# Designing a minibinder against a phasin family protein

The target is a phasin family protein from Hufsiella arboris, possibly a single domain of it. Its binding site is mostly helical, a surface of methionine, leucine and alanine mixed with amide and charged side chains. All structures and outcomes here are computed, and none rests on measured binding.

Target sequence: MAILNVSDLLNTMLGAAKESAAEKWPVMKDLATLSFKNISQNLVQIELMKLKGTITEEQSKLLIEMQKNAFKMMLLAQETVGLLIVEHTLNAALDAVRAVVNTAVGWTII

Starting binder sequence: DDDDDDDDRAELFAFAKIPFQLTQIITQGFFAYANADDEKITNYLRSEASISDLPLDLAIEFKEERKKRR

Backbone model:
């Protein structure tokens, strides 16, 4: 039975991301929200596929690496947003859900 | 003349949007056709992941070049 929930993951990540981005959050909010919703959906799908035996730990890590780079690329398109704050914001969001995600999936995928 | 700045911004946004959309297409294709035992699919993912930071490197260089002009 899958444990992860898209809305719970998204809301937890957004709370941490807002705090980390500080005064840049208003500029980053819309794209970060879209991207974190996508990441949350991907994490739920990975849990479901793991339960079905249709995905491996390596495949899961590779997909997450690609999604992290996609996040950075999209947020960096904003002229006033540099790589450092984008990375800190992404890492804060992932840190906030790391334990629940990795426990639910049974692999260290974030 | 301000059109040059608009062109650069549109170019950076288009440059970021395309790799983002391609990443989502690849990910959704994998979810639809995944087979945990398929080494060819895993090798494809390894290759795509290994180059997934190339558009990011290029975007950083584009932004640095823009700073030099300003």
């Amino acid at each position: 039975m899958a444990i992860l929930n898209v809305s719970d993951l998204l809301n937890t990540m957004l709370g941490a991301a807002k705090e980390s981005a500080a005064e840049k959050w208003p500029v980053m909010k819309d794209l970060a929200t879209l991207s974190f919703k996508n990441i949350s959906q991907n994490l739920v799908q990975i849990e479901l596929m793991k339960l079905k035996g249709t995905i491996t730990e390596e495949q899961s890590k590779l997909l997450i690496e690609m999604q992290k780079n996609a996040f950075k690329m999209m947020l960096l398109a904003q002229e006033t947003v540099g790589l450092l704050i984008v990375e800190h914001t992404l890492n804060a969001a992932l840190d906030a859900v790391r334990a629940v995600v990795n426990t639910a999936v049974g692999w260290t995928i974030i | 003349d301000d059109d040059d700045d608009d062109d650069d911004r549109a170019e950076l946004f288009a440059f970021a949007k395309i790799p983002f959309q391609l990443t989502q297409i690849i990910t959704q294709g994998f979810f639809a056709y995944a087979n945990a035992d398929d080494e060819k699919i895993t090798n494809y993912l390894r290759s795509e992941a290994s180059i997934s930071d190339l558009p990011l490197d290029l975007a950083i260089e584009f932004k640095e070049e823009r700073k030099k002009r300003r």

The 70-residue binder meets the site with two helices. Each candidate makes substitutions in the current lead, initially the starting binder, and they carry forward only where stated.

## Phe20 to Thr and Phe31 to Met

In the binder's first helix, Phe20 rests on target Ala70 and Met74, while Phe31 spans target Asn42, Gln45, Ile46, Met49 and Leu63. How would binding shift with Thr20 and Met31?

It would probably weaken. Thr20 keeps target Met74 and hydrogen-bonds to the Ala70 backbone, but Met31 loses target Ile46 and Leu63. Lost aromatic packing at either position could be responsible.

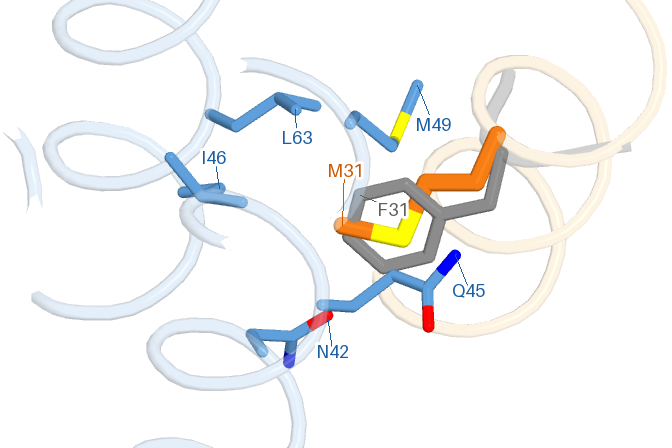
Phe31 to Met near target Ile46, Met49 and Leu63, with the old side chain gray, the new one orange and target residues blue. Each close-up shows one of several predicted models, with close polar atoms joined by dashes; the description keeps to bonds found in a majority of the models.

## Thr23 to Val

Thr23, in the first helix, touches target Met66 and Ala70. What is the verdict on valine?

It is predicted to be neutral. Val23 keeps both partners and adds target Gln67, suggesting that shape matters more here than the hydroxyl.

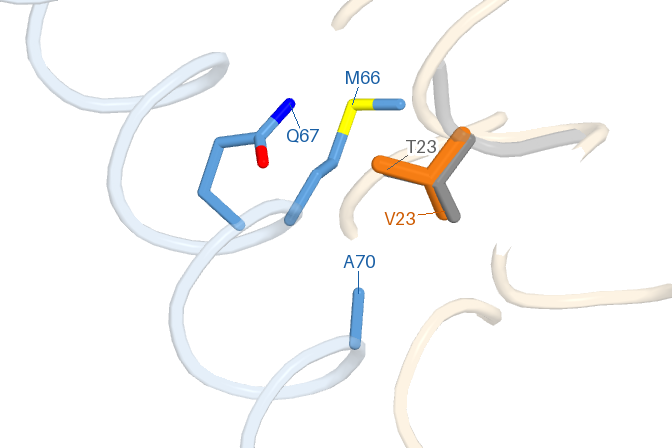
Thr23 to Val beside target Met66, Gln67 and Ala70.

## Phe20 to Met and Thr27 to Asp

Phe20 covers target Ala70 and Met74; Thr27, two turns along, touches target Leu63 and hydrogen-bonds to Gln67. Should I expect Met20 and Asp27 to leave binding intact?

Expect a large change for the worse. No reliable binding arrangement emerges. Burying aspartate's charge may be costly, as may losing the ring.

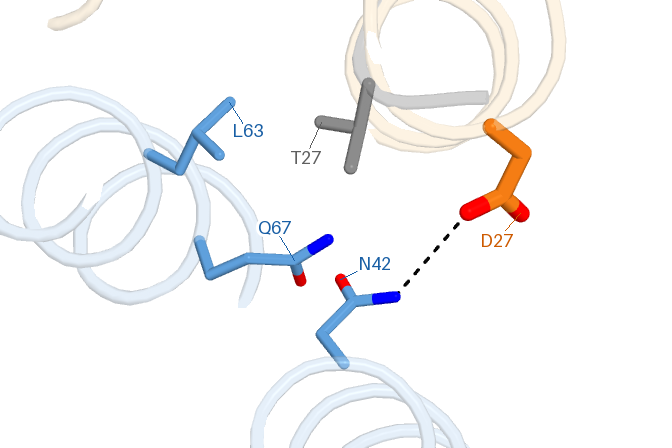
Thr27 to Asp near target Asn42, Leu63 and Gln67.

## Leu45 to Lys

Leu45, in the second helix, nestles among target Gln59, Leu62 and Leu63. Is lysine expected to enhance or reduce affinity?

It is expected to reduce it sharply. The binder's placement becomes uncertain, probably because a charge is poorly tolerated against the target's leucines.

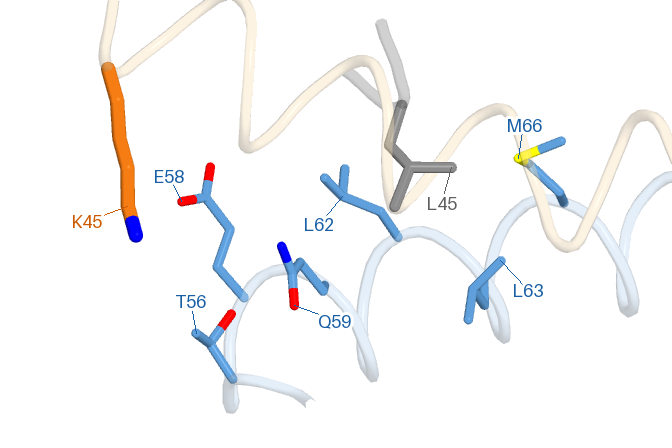
Leu45 to Lys, overlaid on the earlier pose, near target Gln59, Leu62 and Leu63.

## Ala16 to Tyr

Ala16, in the first helix, lies against target Met73. How would binding shift with tyrosine?

It would likely weaken. Tyr16 additionally reaches target Leu76 and Ala77, so contacts alone do not explain the loss. The ring may crowd a close fit.

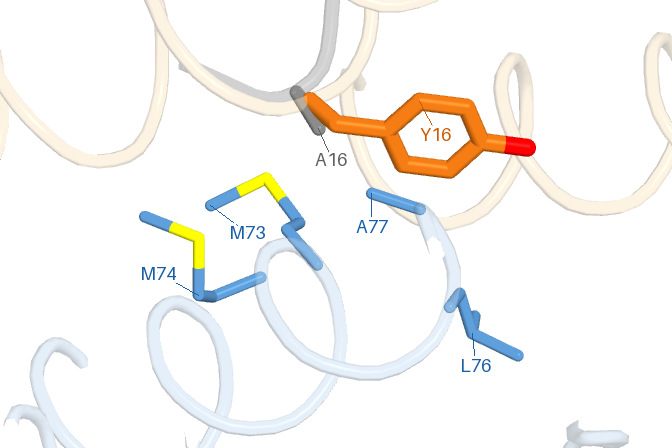
Ala16 to Tyr beside target Met73, Leu76 and Ala77.

## Ile60 to Ala

Ile60, in the second helix, leans on target Leu76. What is the verdict on alanine?

It is predicted to be detrimental. Ala60 has no lasting target contact, presumably being too short to cover this nonpolar patch.

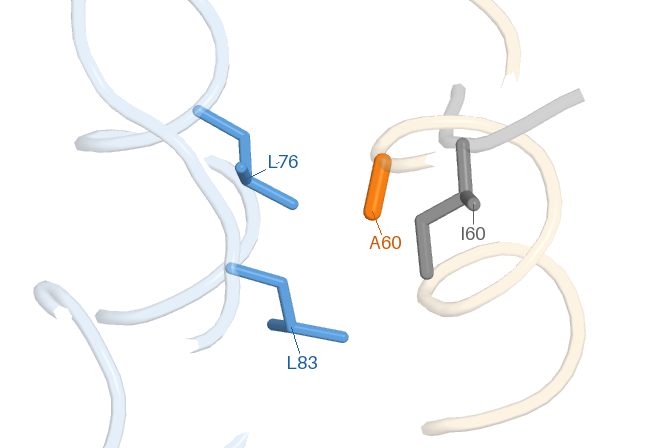
Ile60 to Ala near target Leu76 and Leu83.

## Lys17 to Val and Arg66 to Ile

Lys17, in the first helix, grazes target Met74; Arg66, in the second, forms a salt bridge with target Glu79. Should I expect Val17 and Ile66 to change binding?

Expect a change for the better, making this the current lead. Val17 still only grazes its partner and Ile66 has none, but binder Arg70 takes over the bridge. Binder Ala16 gains target Ala77, and binder Ile60 trades target Leu76 for Leu83. This rearrangement may explain the gain, though neither substitution can be credited alone.

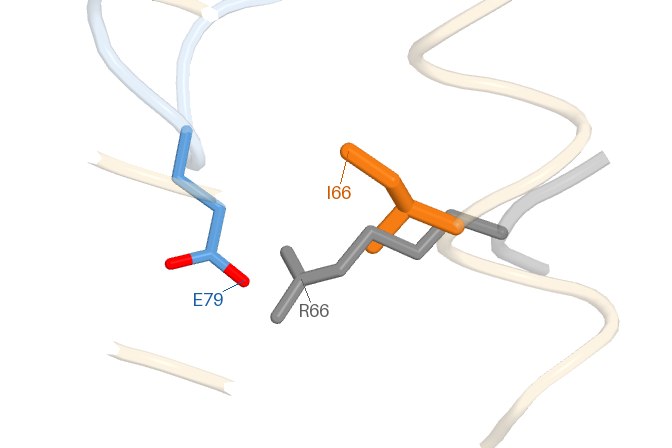
Arg66 to Ile near target Glu79.

## Asp53 to Glu

Asp53, in the second helix, brushes target Asn69. Is glutamate expected to enhance or reduce affinity?

It is expected to reduce it. The longer side chain approaches target Glu65, suggesting repulsion between like charges. Binder Leu56 and Ile60 also lose target Leu76 and Leu83, respectively.

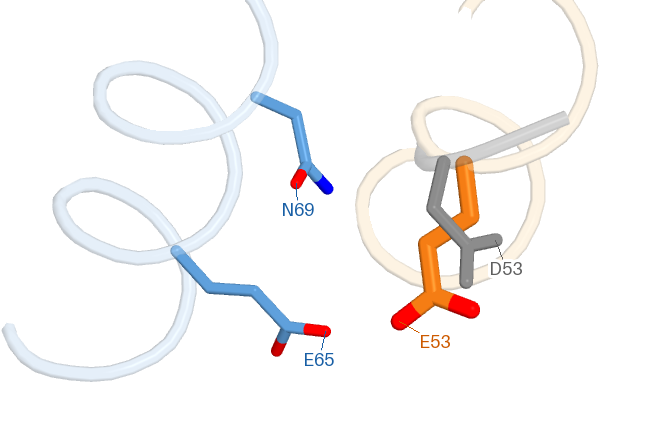
Asp53 to Glu beside target Glu65 and Asn69.

## Phe20 to Gln and Arg70 to Lys

Phe20 sits on target Ala70 and Met74, and the binder's terminal Arg70 pairs with target Glu79. How would binding shift with Gln20 and Lys70?

It would probably weaken greatly. Both keep their partners, so the contacts leave this unexplained. A polar amide may be a poor replacement for a ring on nonpolar ground.

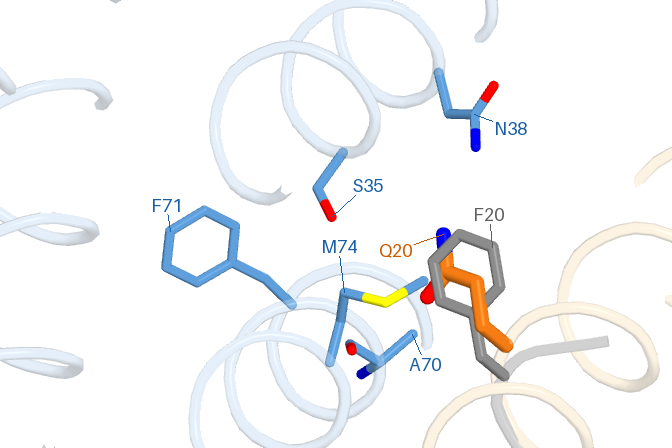
Phe20 to Gln near target Ala70, Phe71 and Met74.

## Phe31 to Val and Ala34 to His

Phe31 fills the patch around target Ile46, Met49 and Leu63, while Ala34, in the binder's connecting loop, skims target Met49 and Thr54. What is the verdict on Val31 with His34?

The pair is predicted to be highly detrimental, leaving no dependable pose. Valine may underfill the patch, or histidine may crowd the loop.

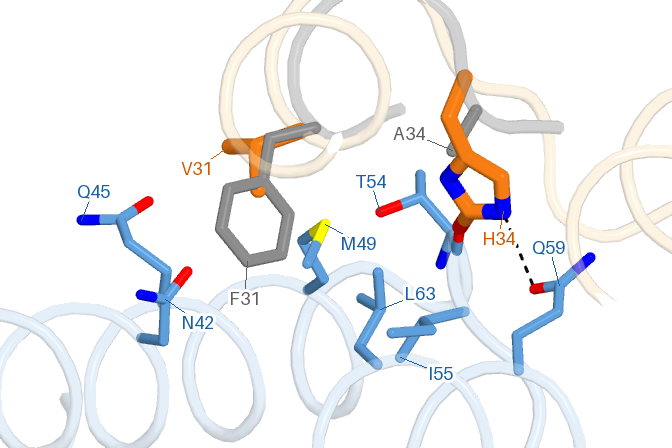
Phe31 to Val and Ala34 to His near target Met49, Thr54 and Leu63.

## Gln24 to Asn and Ser52 to Tyr

Gln24, in the first helix, hydrogen-bonds to target Asn38 and Gln67. Ser52, in the second, touches target Met66 and hydrogen-bonds to Asn69. Should I expect Asn24 and Tyr52 to leave binding intact?

Expect it to become far worse. The complex cannot be modelled reliably; shortened amide reach and tyrosine's bulk are both plausible causes.

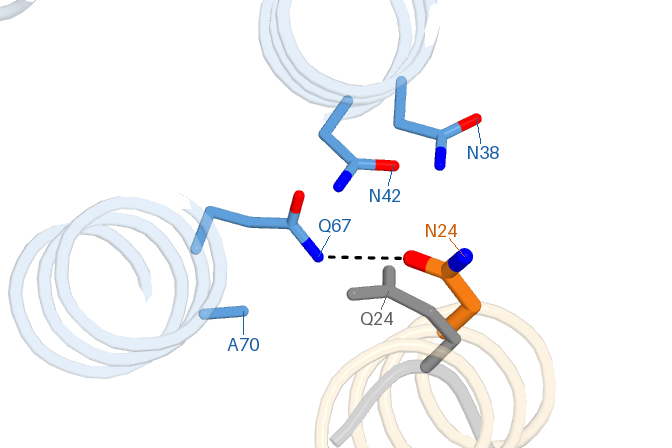
Gln24 to Asn near target Asn38 and Gln67.

## Arg70 to Lys

Arg70 forms a salt bridge with target Glu79. Is lysine alone expected to enhance or reduce affinity?

It is expected to do neither. Lys70 preserves the bridge, which points to Phe20 to Gln as the main liability in the earlier pairing.

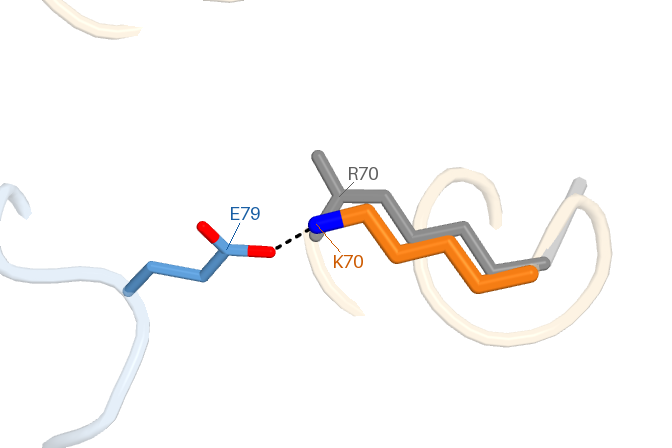
Arg70 to Lys beside target Glu79.

## Ala36 to Gly

Ala36, in the connecting loop, rests against target Thr54 and Ile55. How would binding shift with glycine?

It would probably strengthen, and this candidate becomes the current lead. The Gly36 backbone hydrogen-bonds to target Gln59 and the backbone of target Thr54, while binder Asp37 meets target Thr56. Glycine's flexibility likely lets the loop settle closer.

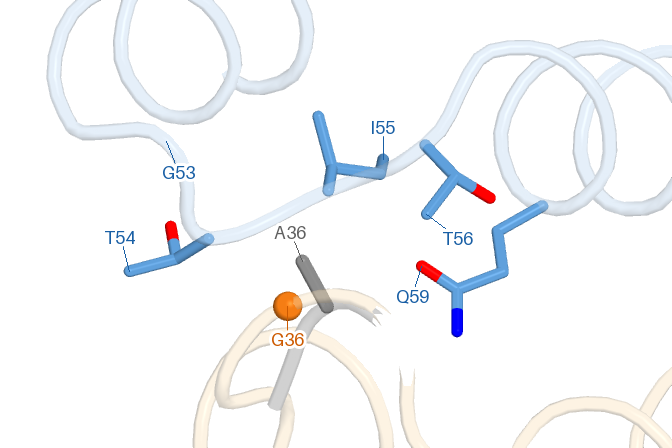
Ala36 to Gly near target Thr54, Ile55, Thr56 and Gln59.

## Gln24 to Asn and Ala49 to Lys

Gln24 links target Asn38 and Gln67; Ala49, in the second helix, tucks against target Leu62 and Met66. What is the verdict on Asn24 with Lys49?

The prediction is strongly detrimental. Asn24 bonds only to target Gln67. Lys49 adds target Glu65 without forming a salt bridge, and binder Ser52 loses target Met66. Both the missing bond and crowding may contribute.

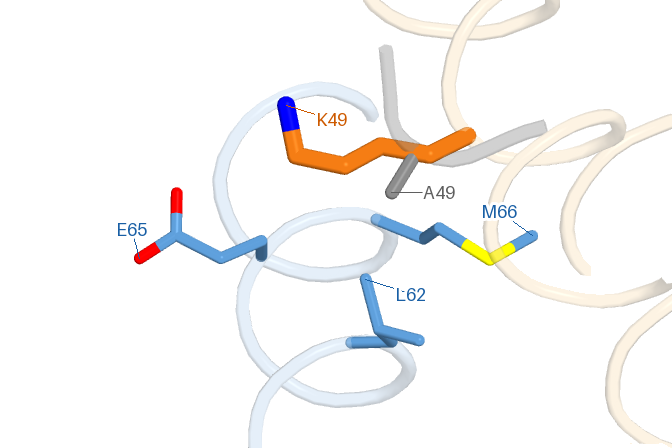
Ala49 to Lys beside target Leu62, Glu65 and Met66.

## Ala59 to Ile

In the current lead, second-helix Ala59 makes no consistent target contact. Should I expect isoleucine to change binding?

Expect an improvement, which carries forward. Ile59 reaches target Met73 and Leu76, apparently filling spare nonpolar space, although binder Ile60 loses target Leu83.

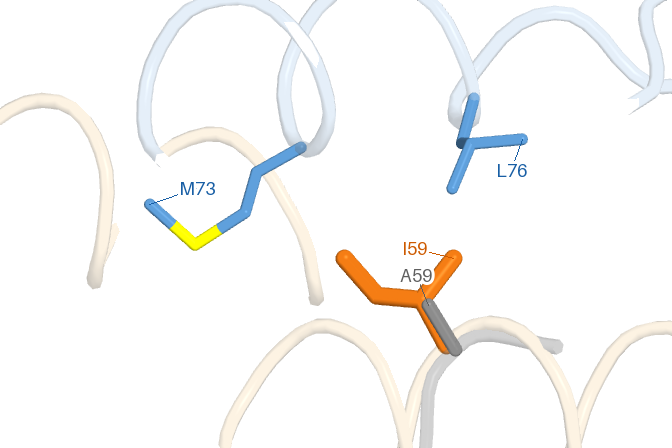
Ala59 to Ile beside target Met73 and Leu76.

## Ala16 to Val and Thr27 to Met

Ala16 now touches target Ala77; Thr27 meets target Leu63 and hydrogen-bonds to Gln67. Are Val16 and Met27 expected to enhance or reduce affinity?

They are expected to reduce it greatly. Both pack more widely, but position 27 loses its hydrogen bond, and binder Gln24 loses its bond to target Asn38. Added bulk may disturb this polar network.

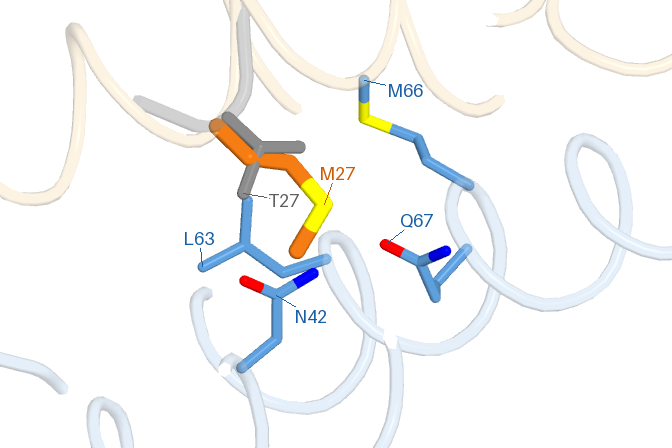
Thr27 to Met near target Asn42, Leu63 and Gln67.

## Val17 to Gly and Ala49 to Ser

Val17 now rests on target Met74, and Ala49 on target Leu62 and Met66. How would binding shift with Gly17 and Ser49?

It would likely weaken severely, with no trustworthy pose. Glycine may destabilize the helix, and serine's hydroxyl may suit its nonpolar surroundings poorly.

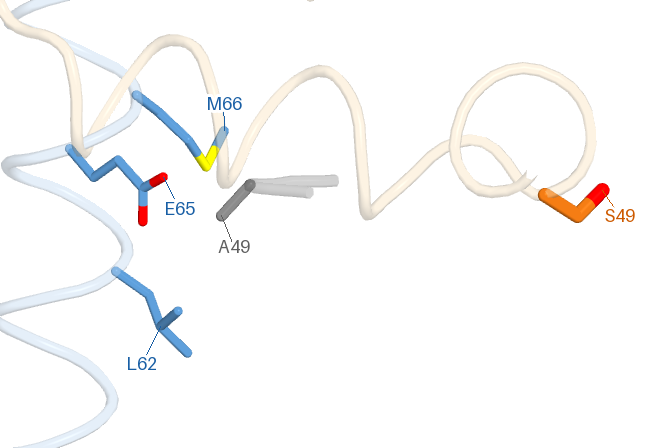
Ala49 to Ser, overlaid on the earlier pose, near target Leu62, Glu65 and Met66.

## What this target wants

The best design combines Lys17 to Val, Ala36 to Gly, Ala59 to Ile and Arg66 to Ile. It is predicted to be far better than the start, with a confidently modelled interface.

Final binder sequence: DDDDDDDDRAELFAFAVIPFQLTQIITQGFFAYANGDDEKITNYLRSEASISDLPLDLIIEFKEEIKKRR

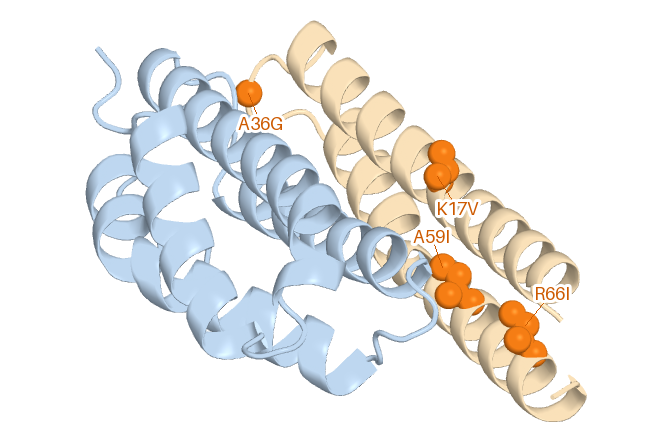
The final complex, with the target pale blue, the binder pale orange and side chains that differ from the start as orange spheres.

The predictions favor aromatic rings at binder positions 20 and 31, leucine at 45, and hydrogen bonds from binder Gln24 to target Asn38 and Gln67 and from binder Thr27 to target Gln67. Around this core they favor alanine at binder positions 16 and 49, glycine at 36, and larger nonpolar side chains at 59 and 60. Position 23 accepts threonine or valine, and position 70 pairs with target Glu79 as arginine or lysine.

They disfavor charges against the target's leucines, a longer acid near target Glu65, loss of the aromatic rings, and bulk where the helices already fit closely. The preferences at binder positions 24, 27, 31 and 49 are less certain, since they rest on paired substitutions.